# A minibinder against NinB, mutation by mutation

The starting design was an 88-residue helical minibinder that rested its first and fourth helices against a largely helical face of the NinB protein. All structures and effects described here are unverified predictions from a structural model, not measurements.

Target sequence: MKRWRITQDNLPNLIEKLSQLNFSKKWEVTITESKDKRSVDQNDRLWALYKSIGDHVGYTPDQVHDIMGYKFLRKQKVINNKTVEVVRSTTNLSIKEMTEYQENIELWAGQLGWSWNYDER

Starting binder sequence: NKYLIRFLISLLRKYRPKAKKVLKKPAKQFPDDKETKELYKFYLKIGKLVKEGDIEGIAKLAKKHPWHTMKVAVVASDLEEEEEAENQ

Predicted starting complex, target first:
């Protein structure tokens, strides 16, 4: 079963992804209110996400971690009067920043054909 | 992996000239940075294969250099996202 956590901010991207379905196939969508998922540790969810994407594209969770940080967590920092680019640690993300980071990863991975429930792998 | 390769080809067909500029600039700006130079060299190789339509060559090169392949995919994806933002 494919899961997508719907938010107001990501709704347009979900609609776009749905429009790209191959309608020669029959599809079914179930929408339910998010429940008790608040007890899930965001860090545990993040590493499950990395593993799931890695299984889809043939990369390890650590490789997915590194490239996702490169894409979404880069920032500029001044060190010894030089501006350098550093990647933020996921341990330093706020709850809101971690939510946004995971949503951005999921949306980008969808462009590679990834979803949470990948029966054809 | 066929999913990453298809994604990469579709983006590089459209964004190859812009991606070249994006990767060349850091390689010139930081000439002592081996990774930046190797990424640009990798990009030149895979871009040529895309231009030639050599799908098998792309797959072989990508398998040999998984990190560079994913970085190029990210660069091309960022360019697509920037173009979408400019057209809004």
């Amino acid at each position: 079963m494919k899961r997508w956590r719907i938010t107001q901010d990501n709704l347009p991207n979900l609609i776009e992804k749905l429009s790209q379905l191959n309608f020669s196939k029959k599809w079914e969508v179930t929408i339910t209110e998010s429940k008790d998922k608040r007890s899930v540790d965001q860090n545990d969810r993040l590493w499950a996400l990395y593993k799931s994407i890695g299984d889809h594209v043939g990369y390890t969770p650590d490789q997915v971690h590194d490239i996702m940080g490169y894409k979404f967590l880069r920032k500029q920092k001044v060190i010894n009067n030089k501006t350098v680019e550093v990647v933020r640690s996921t341990t330093n993300l706020s709850i809101k920043e971690m939510t946004e980071y995971q949503e951005n990863i999921e949306l980008w991975a969808g462009q590679l054909g990834w979803s949470w429930n990948y029966d054809e792998r | 992996n066929k999913y990453l390769i298809r994604f990469l080809i579709s983006l590089l067909r459209k964004y190859r000239p812009k991606a070249k500029k994006v990767l060349k600039k850091p390689a010139k700006q930081f000439p002592d940075d081996k990774e930046t130079k190797e990424l640009y060299k990798f990009y030149l190789k895979i871009g040529k294969l895309v231009k030639e339509g050599d799908i098998e060559g792309i797959a072989k090169l990508a398998k040999k250099h998984p990190w560079h392949t994913m970085k190029v995919a990210v660069v091309a994806s960022d360019l697509e996202e920037e173009e979408e933002a400019e057209n809004q």

The binder's fourth helix laid P66, W67, M70, K71, V74 and S77 across a surface built around target Y59, I67, Y70 and W108. Further along, binder D78 and E81 formed salt bridges with target K71, and D78 also reached target R74. At the binder's N-terminus, N1, Y3 and L4 met target H56, V57 and Y59, while F7 lay against target W108, Q111 and L112.

Every mutation below was made in the binder, and each variant was compared with its parent, the best design up to that point.

## Q29L

Q29L was predicted to destabilize the complex. Neither side chain made a lasting target contact from this first-helix position. Binder Y3 gained a hydrogen bond to target Y118, but the contacts did not explain the setback.

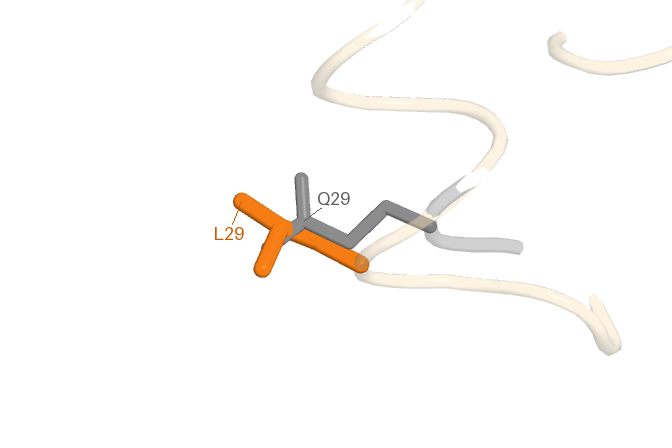
Q29L, with no target residue near enough to draw; close-ups show the old side chain in gray, the new in orange and target residues in blue. These views use one predicted model apiece and draw its polar contacts as dashes; only those that persist from model to model count as bonds in the text.

## Y3L, L4G and S77G

Together, Y3L, L4G and S77G were predicted to destabilize the complex severely, and the binder could no longer be placed reliably. In the parent, Y3 touched target H56, L4 touched target Y59, and S77 hydrogen-bonded to target W108. Glycine removes side-chain contacts and tends to loosen helices, though no single mutation could be blamed.

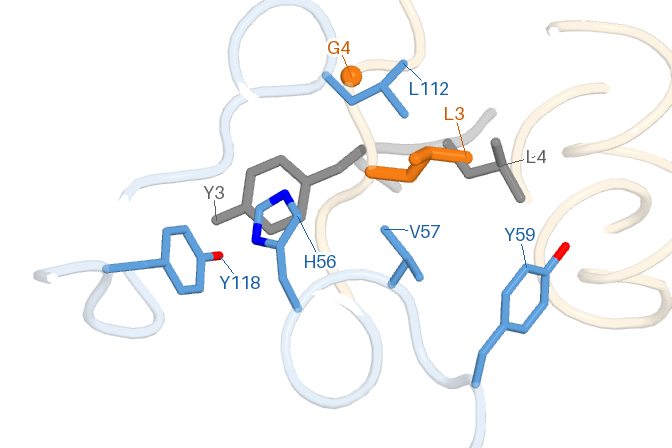
Y3L and L4G beside target H56, V57, Y59, L112 and Y118.

## M70L

M70L was predicted to destabilize the complex greatly. The methionine had reached from the fourth helix to target Y59, I67 and W108, and with leucine no dependable binding arrangement emerged. Both are hydrophobic, so the site probably needed methionine's longer, unbranched shape.

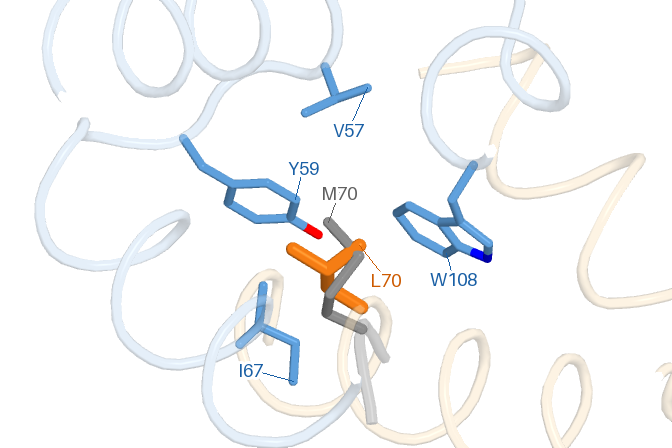
M70L among target V57, Y59, I67 and W108.

## D78N

A large destabilization was predicted for D78N. Salt bridges to target K71 and R74 gave way to a hydrogen bond with that lysine, and binder V74 lost contact with target I67. Since asparagine is about the size of aspartate, the missing negative charge was the likely cause.

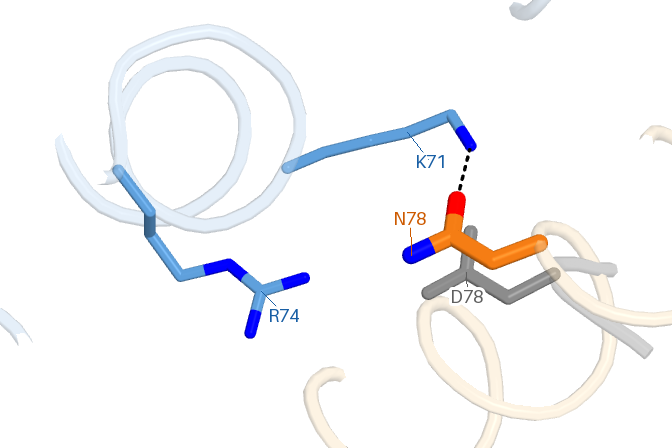
D78N facing target K71 and R74.

## F7L

F7L was predicted to destabilize the complex sharply. The first-helix phenylalanine had rested against target W108, Q111 and L112, and without it the binder's position became uncertain. Leucine may have been unable to reproduce the ring's broad, flat contact.

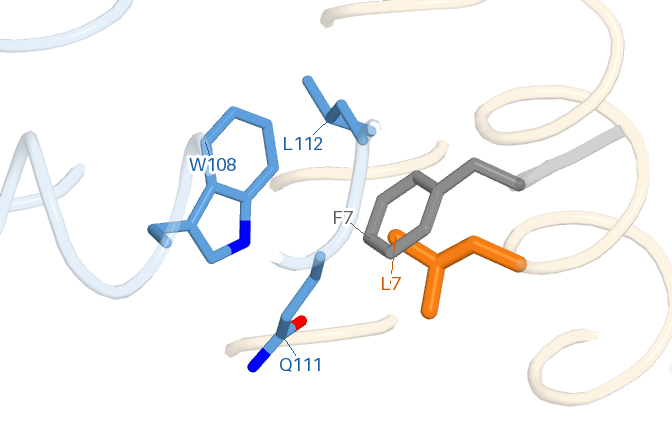
F7L next to target W108, Q111 and L112.

## F7Y

With F7Y, the predicted complex was strongly destabilized. Tyrosine kept the ring that had met target W108, Q111 and L112, yet no reliable placement was found. Its hydroxyl may have been crowded or costly to bury, suggesting that aromatic character alone was insufficient.

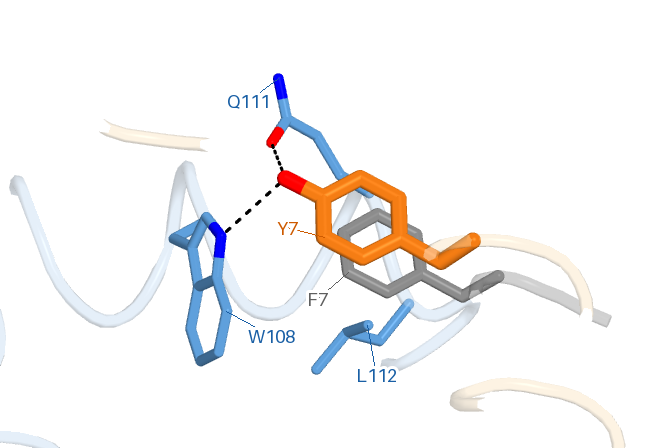
F7Y next to target W108, Q111 and L112.

## F7W, W67H and T69W

The combination of F7W, W67H and T69W was predicted to destabilize the complex severely, leaving the interface unresolved. In the parent, W67 had contacted target D66 and I67, and T69 had grazed target Y59. A bulkier ring at binder position 7 may have fitted poorly beside target W108, but its effect was not isolated.

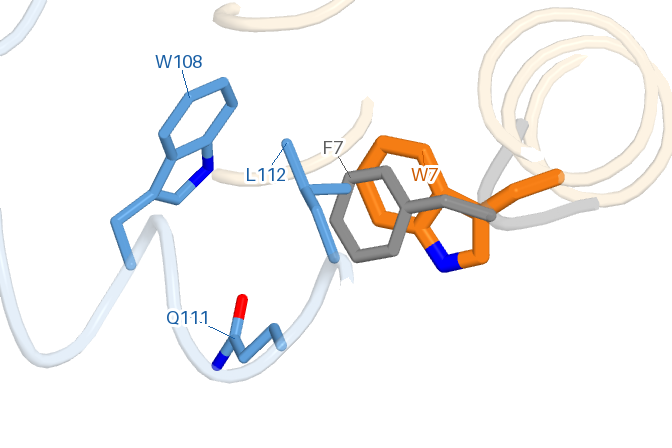
F7W against target W108, Q111 and L112.

## Y3H, M70I and S77A

Y3H, M70I and S77A brought a large predicted destabilization, with no trustworthy docking. They altered the ring beside target H56, put a branched residue at the methionine site, and removed the hydroxyl that had bonded to target W108. The result echoed M70L, although any of these mutations could have contributed.

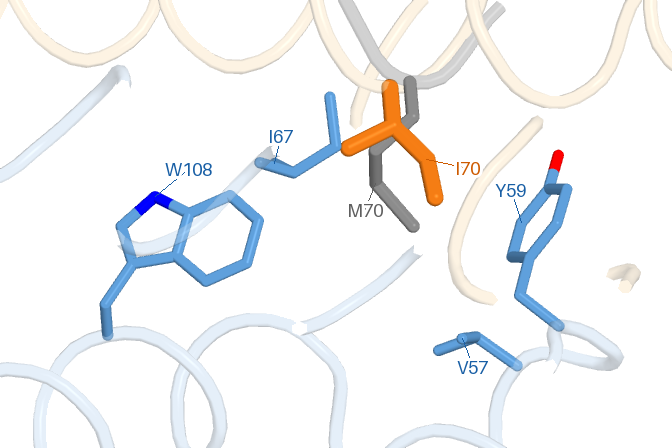
M70I among target V57, Y59, I67 and W108.

## E80Q

E80Q was predicted to leave stability essentially unchanged and was not kept. Glutamate and glutamine both only brushed target Q111, so the charge at this fourth-helix position appeared to matter little.

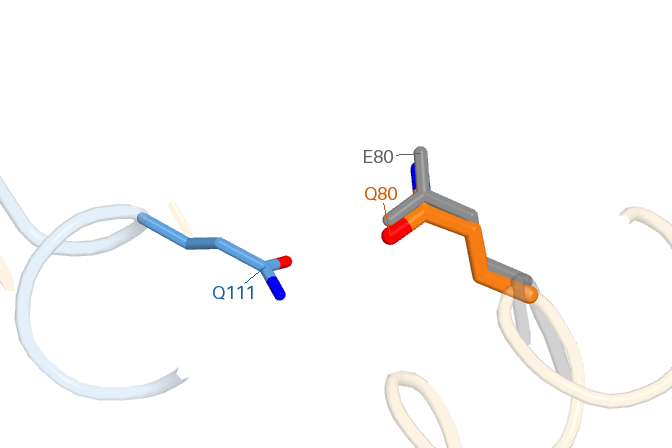
E80Q near target Q111.

## P66Y

P66Y was predicted to destabilize the complex greatly. Tyrosine still touched target Y59 and added target Q63, while binder W67 gained contact with target Y70. However, the hydrogen bond from the binder's backbone to target Y59 disappeared. Proline may have held the backbone in a geometry worth more than the added contacts.

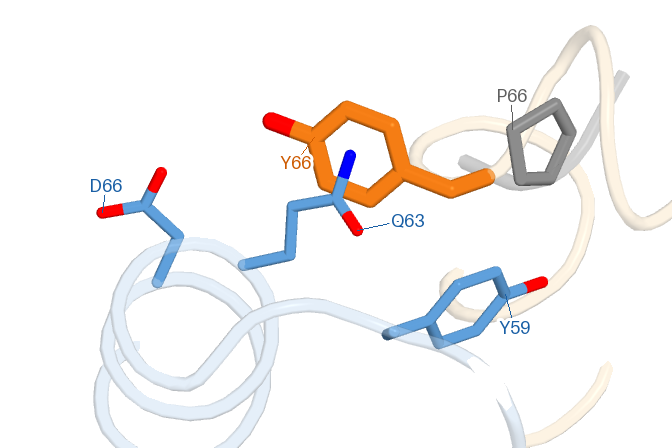
P66Y beside target Y59, Q63 and D66.

## N1Q, K71V and E80Y

A variant carrying N1Q, K71V and E80Y was predicted to destabilize the complex heavily and could not be positioned with confidence. Binder N1 had hydrogen-bonded to the backbone of target H56, binder K71 had lain along target I67 and Y70, and E80 had been peripheral. Their separate contributions remained unknown.

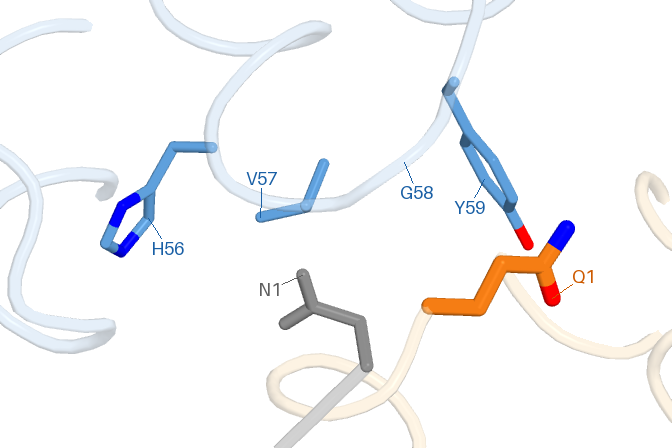
N1Q beside target H56, V57, G58 and Y59.

## K71I

On its own, K71I was predicted to destabilize the complex severely, and no clear binding mode remained. The binder's lysine had probably used its long, flexible hydrocarbon stem to contact target I67 and Y70. Isoleucine, like the valine before it, is shorter and branches near the backbone, which may have prevented that fit.

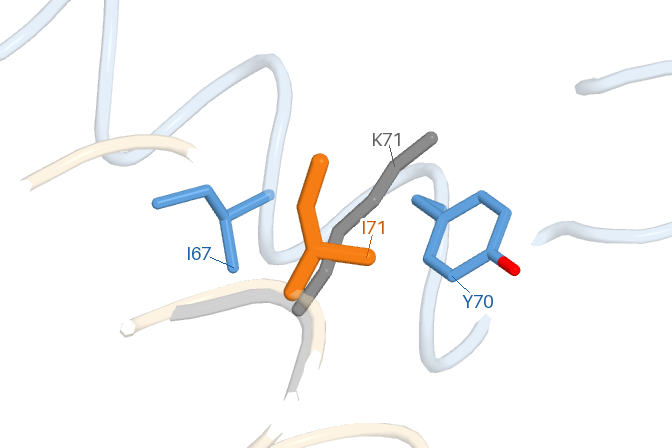
Binder K71I against target I67 and Y70.

## W67M

W67M was predicted to stabilize the complex, and this variant became the parent. Tryptophan had contacted target D66 and I67, whereas methionine contacted target Q63 and I67. Binder V74 lost its own contact with target I67. A slimmer, flexible side chain may have settled more comfortably against this target helix than the rigid indole.

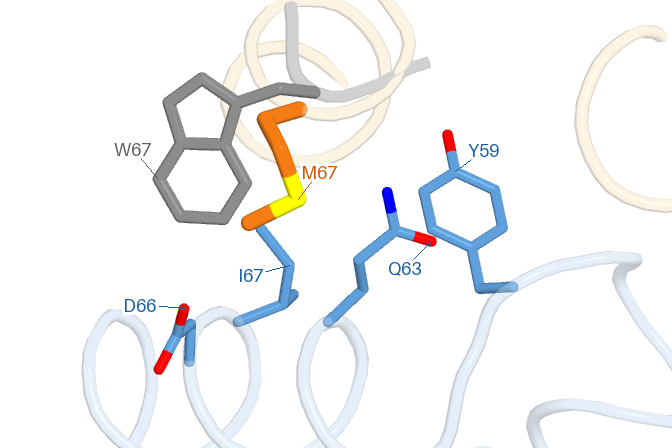
W67M among target Y59, Q63, D66 and I67.

## N1I

Added to the W67M parent, N1I was predicted to destabilize the complex. Asparagine had hydrogen-bonded to the backbone of target H56 and V57 and rested against V57. Isoleucine made only a bond between its own backbone and that of target V57. The polar side chain therefore seemed useful, and a new bond from binder Y3 to target Y118 did not compensate.

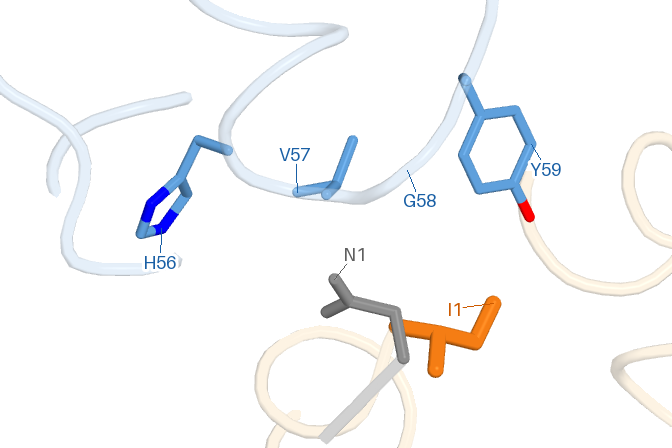
N1I beside target H56, V57, G58 and Y59.

## Y3N, F7V and S77L

Severe destabilization was predicted for Y3N, F7V and S77L, with no settled binder position. The variant removed the rings that had met target H56 and the W108 patch, and replaced the serine bonded to target W108 with a bulkier, nonpolar residue. Earlier results made F7V a plausible, but unproven, cause.

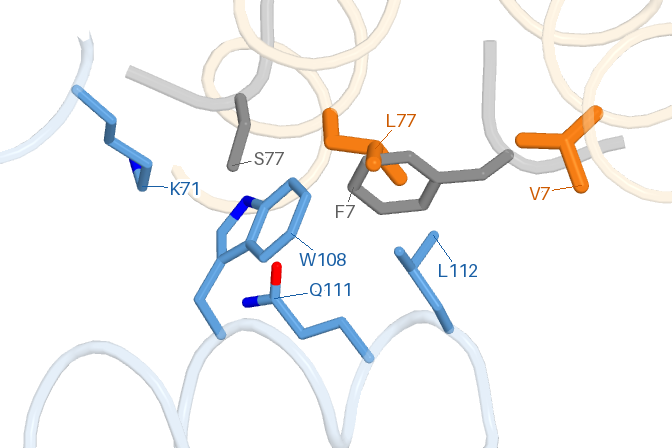
S77L and F7V around target K71, W108, Q111 and L112.

## M67Q, V74D and E80Q

M67Q, V74D and E80Q were together predicted to destabilize the complex greatly, leaving no credible interface. Binder V74 had nestled against target Y70, K71 and W108, where burying a carboxylate could be costly. M67Q also put a polar group at a position that had touched target I67. E80Q had been neutral alone, so suspicion fell on the other two.

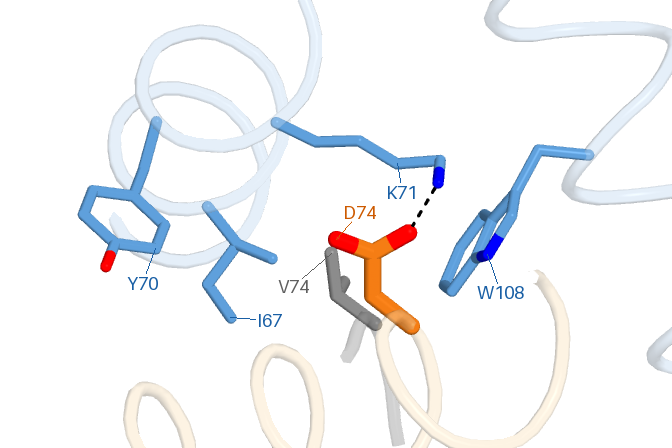
V74D among target I67, Y70, K71 and W108.

## F30Y

F30Y made no appreciable difference to predicted stability and was not carried forward. This loop residue traded side-chain packing against target T83 for a hydrogen bond to its backbone, apparently an even exchange.

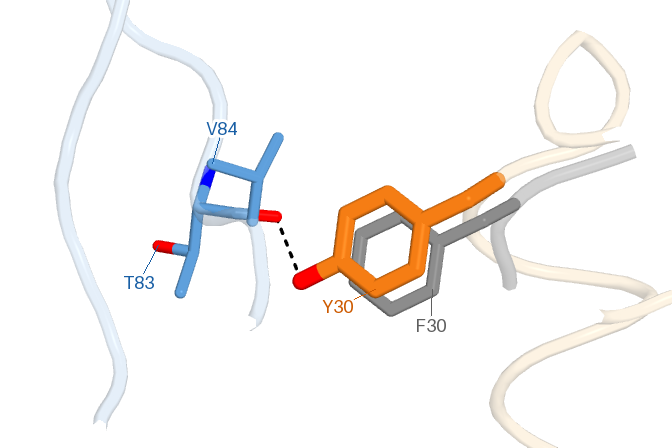
F30Y near target T83 and V84.

## P26M, G47S and E80Q

P26M, G47S and E80Q were jointly predicted to stabilize the complex, and all three passed into the new parent. Binder P26 had made no persistent contact, whereas M26 lightly touched target Y70, R74 and E85. Binder F30 also gained contacts with target V84 and E85. In the second helix, neither G47 nor S47 steadily engaged the target, and Q80 still just skimmed target Q111.

Replacing proline and glycine may have steadied the binder's helices and helped seat F30 along the target strand, but the gain could not be assigned to one mutation.

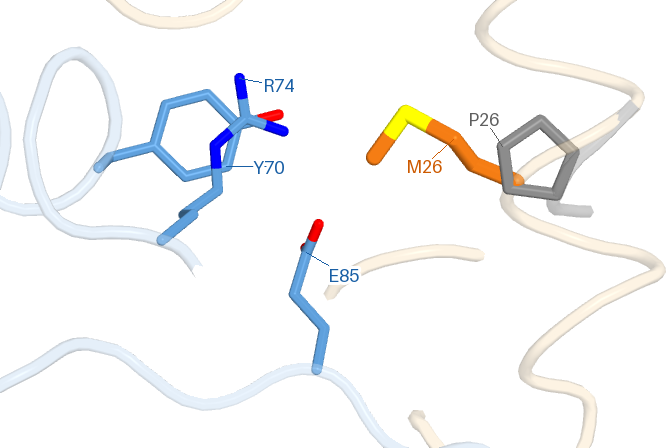
P26M near target Y70, R74 and E85.

## Q29L on the updated parent

In this background, Q29L left predicted stability about the same and was not adopted. Glutamine had made glancing contact with target Q76 and T83, and leucine grazed only T83. The same mutation had been unfavorable in the starting design, so its effect seemed to depend on the surrounding sequence.

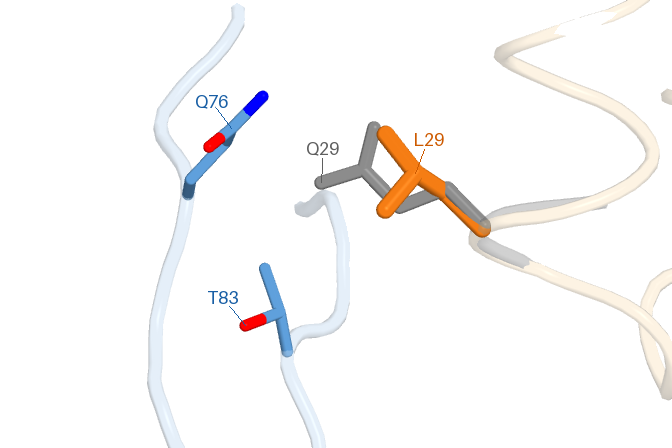
Q29L near target Q76 and T83.

## The design with P26M, G47S, W67M and E80Q

The best design overall carried P26M, G47S, W67M and E80Q, and was predicted to form a far more stable complex than the starting design. Its confidently modelled interface kept most of the original contacts, with binder M67 now against target Y59, Q63 and I67, and binder F30 along target T83, V84 and E85.

Final binder sequence: NKYLIRFLISLLRKYRPKAKKVLKKMAKQFPDDKETKELYKFYLKISKLVKEGDIEGIAKLAKKHPMHTMKVAVVASDLQEEEEAENQ

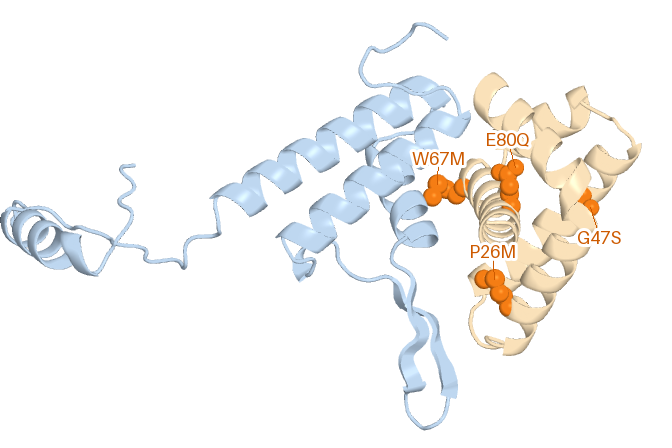
The whole final complex, with the target in pale blue, the binder in pale orange and the side chains that differ from the start as orange spheres.

## What NinB wants from a binder

The predictions favored a closely fitted hydrophobic cover over target Y59, I67, Y70 and W108. On the binder, that meant phenylalanine at position 7, methionine at 67 and 70, and lysine's long stem at 71. Binder Y3, L4, V74 and S77 also belonged to the interface, though they were changed only in combinations.

Around that core, the predictions favored asparagine at binder position 1 for hydrogen bonding to the target backbone, proline at 66 with its backbone bond to target Y59, and a negative charge at 78 facing target K71 and R74. The salt bridge from binder E81 persisted but was never tested. Toward the edges, position 30 accepted phenylalanine or tyrosine, and position 80 glutamate or glutamine.

The predictions argued against resizing F7 or adding a hydroxyl to it, placing branched residues at binder positions 70 and 71, and neutralizing D78. Less directly, they discouraged glycine in the contacting helices and a charge at binder position 74. At the center of this interface, even conservative substitutions carried large predicted costs.